Antibody design against Protein YffB

The target is Protein YffB: MLLTVFGIPNCDTVKKARRWLDERGVAYRFHDVRKDGLDAARLQGWIDAVGWEKLLNKAGTTFRKLPEAQKEGLDAAAAKALMLEQPAMIRRPVVEAGGEISVGFSAADWQARFAA

The starting antibody Fv, numbered sequentially along each chain: VH: QVQLVQSGAEVKKPGSSVKVSCKASGGTSDGYTISWVRQAPGQGLEWMGWINSVNGITNYAQKFQGRVIITADESSNTAYMELNSLKSEDTAVYYCAKRELVLVVTSGITSIAGLAIWGQGTMVTVSS VL: DIVLTQTPLSLPVSLGDQASISCRSSQSLVDKYGITYLHWYLQKPGQSPKLLIYKVSNRFSGVPDRFSGSGSGTDFTLKISRVEAEDLGVYFCSQTVQEGRRTFGAGTKLELK

Modelled complex:
Amino acid sequence: MLLTVFGIPNCDTVKKARRWLDERGVAYRFHDVRKDGLDAARLQGWIDAVGWEKLLNKAGTTFRKLPEAQKEGLDAAAAKALMLEQPAMIRRPVVEAGGEISVGFSAADWQARFAA
Amino acid sequence: QVQLVQSGAEVKKPGSSVKVSCKASGGTSDGYTISWVRQAPGQGLEWMGWINSVNGITNYAQKFQGRVIITADESSNTAYMELNSLKSEDTAVYYCAKRELVLVVTSGITSIAGLAIWGQGTMVTVSS
Amino acid sequence: DIVLTQTPLSLPVSLGDQASISCRSSQSLVDKYGITYLHWYLQKPGQSPKLLIYKVSNRFSGVPDRFSGSGSGTDFTLKISRVEAEDLGVYFCSQTVQEGRRTFGAGTKLELK
């Protein structure tokens, strides 16, 4: 069972999360969702686990720049399509292992879960 | 479950170097942090350092800084510990070891604090 | 480095005895989140060390409930409620409060009288 951290490497939160893991010798593989893409089945699995509302970052500039027609009346299918088209709309990091996922970085939570 | 298999025993002369291997198998091949711990005959345990096999970041115990080089080959799932300028005091069993990830229903993925998985050990004897 | 002092260094027992092993740290092993990083290992003759207890009191998978750990701050204890032959060997405490860096106590040899 291996930790995989999904995100965009230049994101401040992702950089903080990766530095946190590196400093503590916590092994993980990084997946750049923008550069390397994101499999639709994997994203569906995330939506099934935590819901599209927790994954879609409506506060980010990428979402806010969308035409108003695309922002109205969102459901799971529409949110999935947006996130596949522009992975920058996915809240990050997403941490995956053994079919479980979590969204976001919390030093207190990660200390309890991952610190030596 | 991951298993750690180490290279065989070695006999070395003072002033030489030794390189011990530790191959991980039986799990996903990606992303292990491997620690090295040694034990002189009849003595306690002494942590030497660790390596993150994915990004190559190392952390060495101060005692071994400058003499130990820990490396990893991700493609073969093998970590290496090289100890230089050997002295008779370096005669010991050298272990590789790692932590274990577990799934806790209420907390999700959790890493066990402590070294849960150990290699079989490699005896290194330094004598003239 | 953080020094761990174990007492006693040798503990002779009869099978069925209760055993108690102490580990004292030169510094607090508690982090800013209140988590304590003290672990226990058993090394049986001719074998690699095995993790028994992590973070003071959590038994590792497969470890019998006759093993228990306790303590806080700098003072820690491993107890075996009823010693069995398979429990003989050397017990080490270990700490990791300094983020992935480890030190070990000198060990306590549990042996038959």

None of these antibodies has been made or tested, so every structure and every effect on binding is a prediction.

Design 1. Light Ile35Gln/Gly100Val gives a much poorer predicted binder than the starting antibody, which remains the reference. Light Ile35, in CDR-L1, rests against Gln111 and Ala112 on a target helix, while light Gly100, in CDR-L3, only grazes target Arg24 and Ala116. The variant cannot be placed reliably on the target, so its contacts are unknown. Glutamine may weaken a nonpolar contact, or valine may crowd a loop that needs glycine, but the two effects cannot be separated.

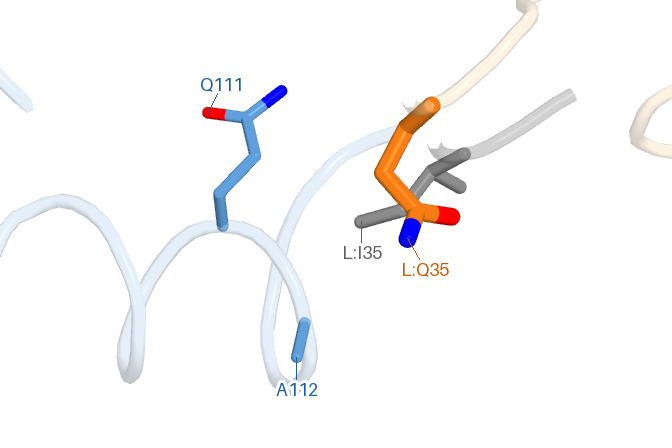
Light Ile35Gln beside target Gln111 and Ala112, with the old side chain in gray, the new one in orange and target residues in blue. Each close-up shows one of several predicted models, with close polar atoms joined by dashes; a bond that most other predictions lack is treated as absent in the text.

Design 2. Heavy Ile109Glu is predicted to diminish binding and is dropped. In the reference, this CDR-H3 isoleucine lies against target Met1, Ala97 and Glu100, and its backbone hydrogen-bonds to target Arg113. No dependable pose emerges for the variant. A plausible cause is that glutamate brings a negative charge into partly nonpolar surroundings, next to the target's own Glu100.

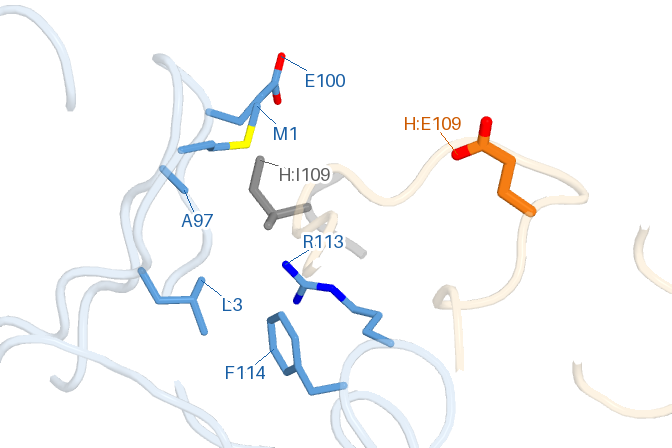
Heavy Ile109Glu laid onto the reference pose, with target Met1, Leu3, Ala97, Glu100, Arg113 and Phe114.

Design 3. With heavy Trp50Leu, the antibody is a far poorer predicted binder, so tryptophan stays. Its ring, in CDR-H2, covers target Arg24 and Gly25 at the end of a helix, whereas the leucine variant's placement is uncertain. Glycine leaves backbone exposed, and a broad, flat ring probably covers that surface in a way that a smaller, branched side chain cannot.

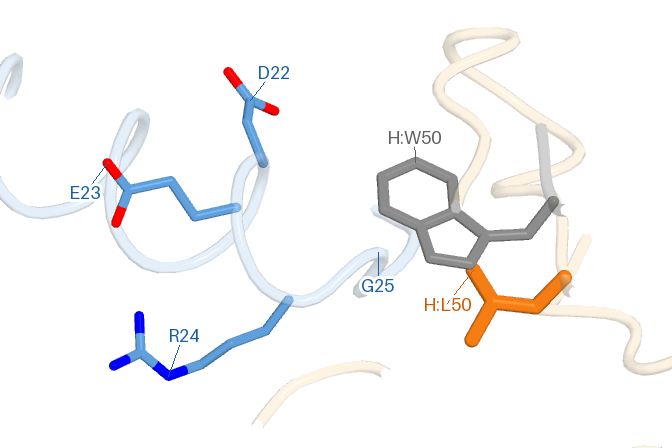
Heavy Trp50Leu near target Asp22, Glu23, Arg24 and Gly25.

Design 4. The swap heavy Gly114Arg is predicted to diminish binding, and the reference is unchanged. This CDR-H3 glycine makes only glancing contact with target Ala116, and the arginine variant has no trustworthy pose. Target contacts do little to explain the loss; the loop itself may not accommodate a side chain here.

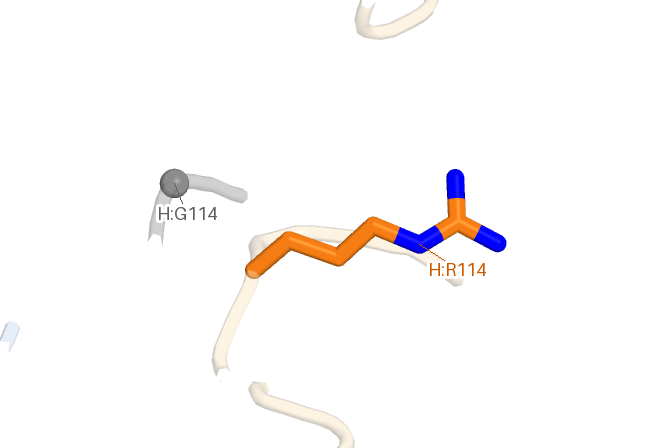
Heavy Gly114Arg laid onto the reference pose, with no target residue near enough to draw.

Design 5. Heavy Gly114Ala makes a poorer predicted binder and is set aside. The glycine's faint contact with target Ala116 again gives way to an unresolved pose. Since a methyl group is unfavorable as well, arginine's charge and length are unlikely to be the whole problem. CDR-H3 may need the backbone angles or tight fit that glycine allows.

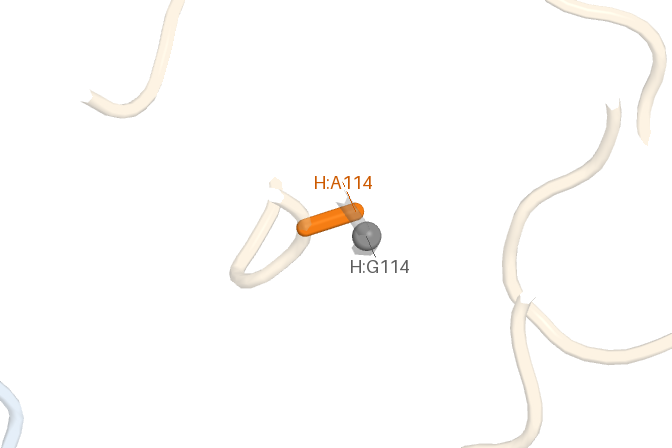
Heavy Gly114Ala, with no target residue within drawing range.

Design 6. Together, heavy Ile57Ser and light Tyr33Phe are predicted to diminish binding sharply, and neither is kept. Heavy Ile57, in CDR-H2, leans on target Asp22, and light Tyr33, in CDR-L1, lies along target Ala107, Ala108 and Gln111. Serine gives up nonpolar bulk, while phenylalanine keeps the ring but loses the hydroxyl. The variant's contacts cannot be read reliably, and either swap could be responsible.

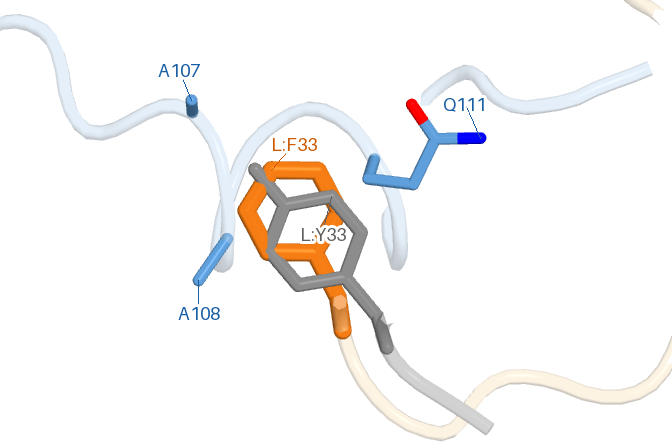
Light Tyr33Phe alongside target Ala107, Ala108 and Gln111.

Design 7. Heavy Ile109Thr/Thr110Ser leaves predicted binding about the same, so the reference stands. Heavy Thr109 loses the isoleucine's packing against target Met1, Ala97 and Glu100, and its backbone hydrogen-bonds to target Glu100 instead of Arg113. Heavy Ser110 merely brushes target Ala112 and Arg113, where threonine sat against Arg113. Elsewhere, light Glu99 comes close to the like-charged target Glu23. This stretch of CDR-H3 seems able to rearrange around small, neutral residues at little net cost.

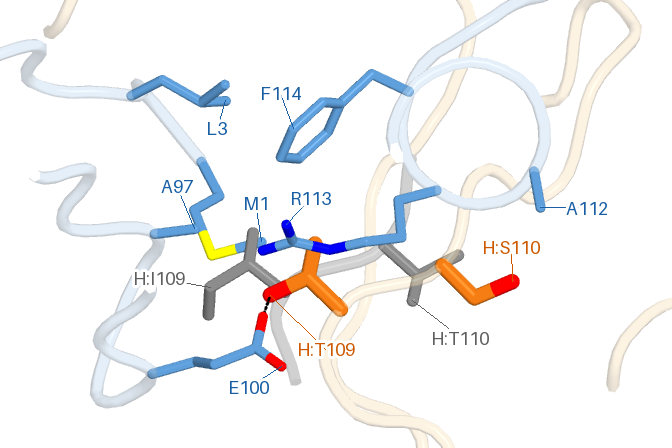
Heavy Ile109Thr/Thr110Ser among target Met1, Leu3, Ala97, Glu100, Ala112, Arg113 and Phe114.

Design 8. Heavy Ser111His yields a better predicted binder and becomes the reference. The serine, in CDR-H3, touches target Phe114 and forms a backbone-to-backbone hydrogen bond with target Arg113. Histidine gives these up and rests against Arg113, as heavy Ile109 now does too. Heavy Arg99 leaves target Phe114, Ala115 and Ala116 to hydrogen-bond with the backbone of target Arg24 and Gly25. The gain may come from the ring's contact with arginine, from the wider resettling of the loop, or from both.

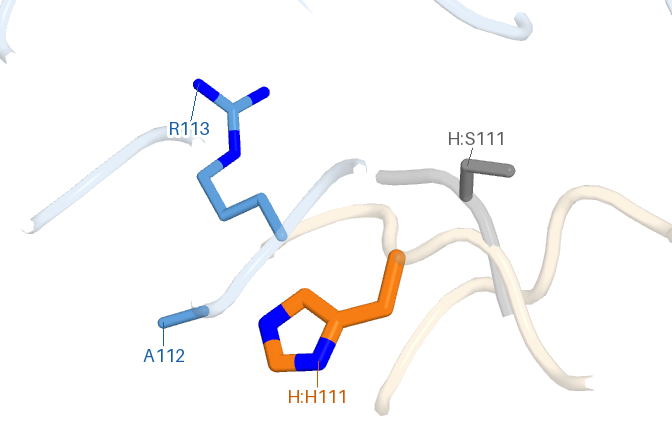
Heavy Ser111His with target Ala112 and Arg113, the old binder laid onto the new pose.

Design 9. Heavy Thr110Asp is predicted to diminish binding greatly and is not carried forward. In the current reference, the threonine sits against target Glu100 and hydrogen-bonds to it and to the backbone of target Ala97. Its own backbone bonds to target Glu100 and Arg113. The aspartate variant has no well-defined pose. As in design 2, repulsion between a new carboxylate and target Glu100 is a likely cause.

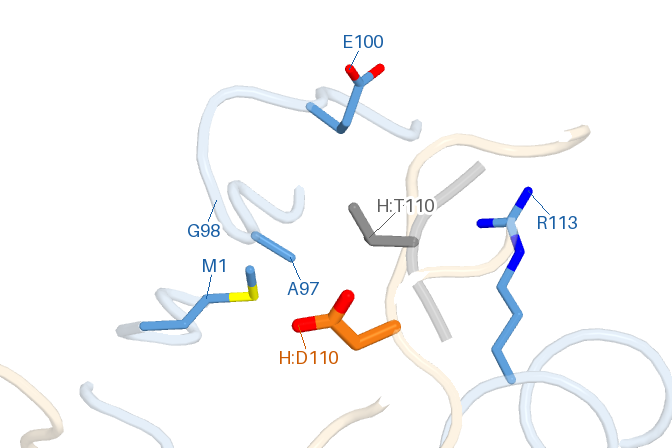
Heavy Thr110Asp near target Met1, Ala97, Gly98, Glu100 and Arg113.

Design 10. Light Glu99Lys is predicted to boost binding and joins heavy His111 in the reference. At the start, this CDR-L3 glutamate forms a salt bridge with target Arg24, but in the reference from design 8 it sits near target Glu23, a like charge. Lysine turns that repulsion into a salt bridge and also lies against target Arg24. Pairing with Glu23 apparently outweighs having two positive charges close together, which shows why a charge should be judged in the current pose.

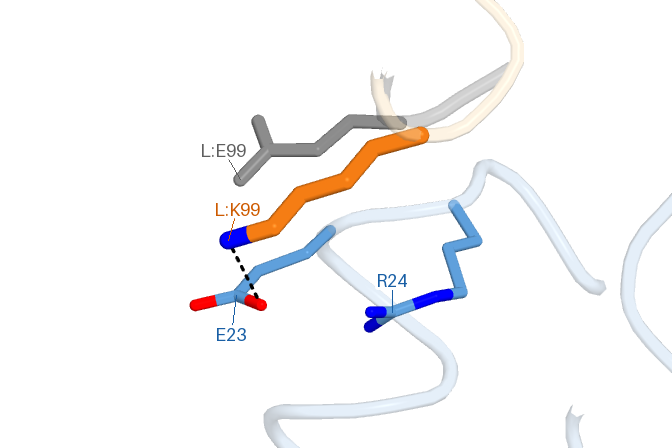
Light Glu99Lys next to target Glu23 and Arg24.

Design 11. Predicted binding is essentially unchanged by heavy Thr33Val, and the swap is not adopted. The CDR-H1 threonine touches target Gly25 and hydrogen-bonds to its backbone. Valine, similar in shape but lacking the hydroxyl, loses that bond and contacts both Gly25 and target Ala27. Heavy Asn52 loses its contact with Ala27, and heavy Arg99 returns from target Arg24 and Gly25 to Phe114, Ala115 and Ala116. The gains and losses appear to cancel.

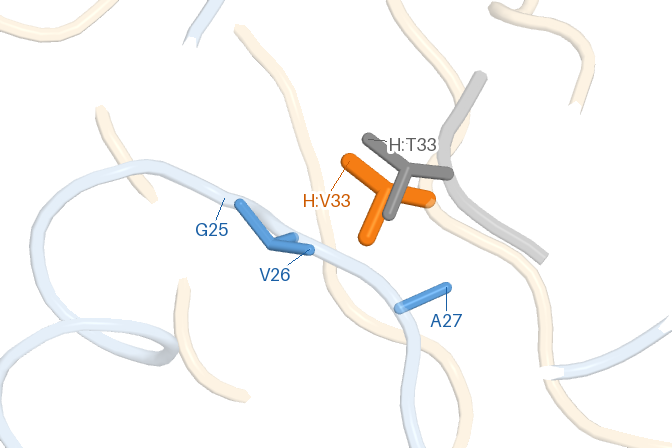
Heavy Thr33Val beside target Gly25, Val26 and Ala27.

Design 12. Combining heavy Ser29Ile/Arg99Val produces a much poorer predicted binder, and both swaps are discarded. Heavy position 29, in CDR-H1, has no lasting target contact with either residue. In CDR-H3, heavy Val99 touches target Leu2 but cannot replace the arginine's hydrogen bonds to the backbone of target Arg24 and Gly25. Heavy Ile112 loses target Val26, and light Lys55 loses target Gln111 and Ala116. New contacts, from heavy Val54 to target Tyr28 and heavy His111 to target Ala112, do not compensate. Removing arginine is the likelier cause, although no design isolates it.

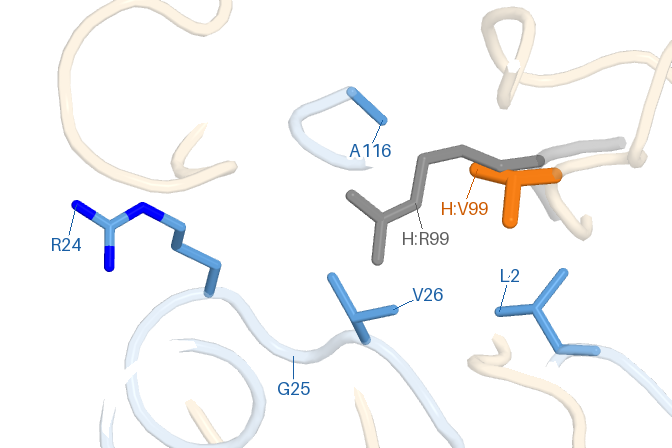
Heavy Arg99Val with target Leu2, Arg24, Gly25, Val26 and Ala116.

Design 13. Heavy Ile109Thr/Thr110Leu is a better predicted binder and becomes the reference. Heavy Thr109 gives up the isoleucine's contact with target Arg113 and only skims target Glu100. Heavy Leu110 loses the threonine's side-chain hydrogen bond to Glu100, but keeps the backbone bond and fits against both Glu100 and target Gly98. Heavy His111 gains a hydrogen bond to the backbone of target Ala112. Design 7, with serine at heavy 110, hints that leucine's larger nonpolar surface helps. That design has a different background, however, so the credit belongs to the pair.

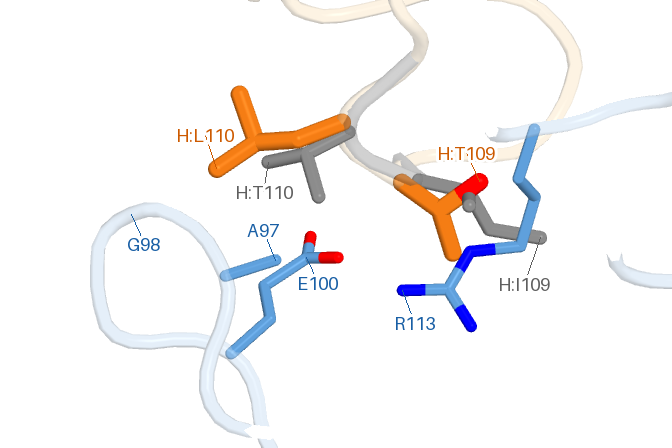
Heavy Ile109Thr/Thr110Leu by target Ala97, Gly98, Glu100 and Arg113.

Design 14. Light Tyr37Trp is predicted to diminish binding severely, so the reference keeps tyrosine. This CDR-L1 residue hydrogen-bonds to target Gln111 and rests on target Ala115. Tryptophan touches both but loses the hydrogen bond. Light Lys55 also loses its bond to the backbone of Gln111, while heavy Leu110 and Ile112 lose contact with target Gly98 and Met1, respectively. The bulkier ring probably displaces the target enough to disturb both antibody chains.

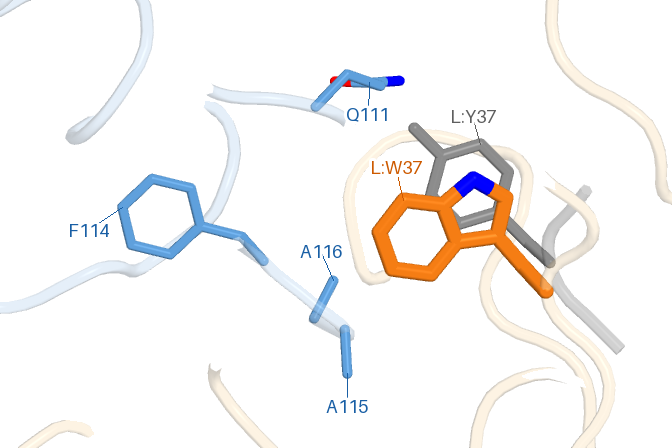
Light Tyr37Trp near target Gln111, Phe114, Ala115 and Ala116.

The best overall is design 13, which carries heavy Ile109Thr/Thr110Leu/Ser111His and light Glu99Lys. It is a far better predicted binder than the starting antibody, and its interface is modelled with confidence.

Its sequence is: VH: QVQLVQSGAEVKKPGSSVKVSCKASGGTSDGYTISWVRQAPGQGLEWMGWINSVNGITNYAQKFQGRVIITADESSNTAYMELNSLKSEDTAVYYCAKRELVLVVTSGTLHIAGLAIWGQGTMVTVSS VL: DIVLTQTPLSLPVSLGDQASISCRSSQSLVDKYGITYLHWYLQKPGQSPKLLIYKVSNRFSGVPDRFSGSGSGTDFTLKISRVEAEDLGVYFCSQTVQKGRRTFGAGTKLELK

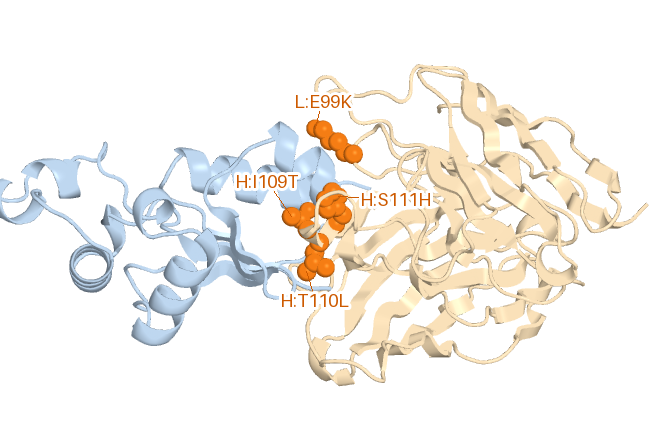
The whole final complex, with the target in pale blue, the binder in pale orange and side chains that differ from the start as orange spheres.

Around target residues 22 to 25, the predictions favor a broad aromatic ring at heavy 50 and a positive charge at light 99, facing target Glu23. They also appear to favor arginine at heavy 99, donating hydrogen bonds to the target backbone. Heavy 33 accepts either threonine or valine.

Near target Gly98, Glu100 and Arg113, they favor neutral CDR-H3 side chains: threonine and leucine together at heavy 109 and 110, followed by histidine at 111. Along the target's C-terminal helix and tail, they favor tyrosine at light 37, hydrogen-bonded to target Gln111. Light Tyr33, light Ile35 and heavy Ile57 also line the interface and are worth retaining, though each is changed only as part of a pair.

The predictions argue against acidic residues at heavy 109 or 110, a smaller side chain such as leucine at heavy 50, tryptophan at light 37, and replacing heavy Gly114, which seems to matter despite hardly meeting the target.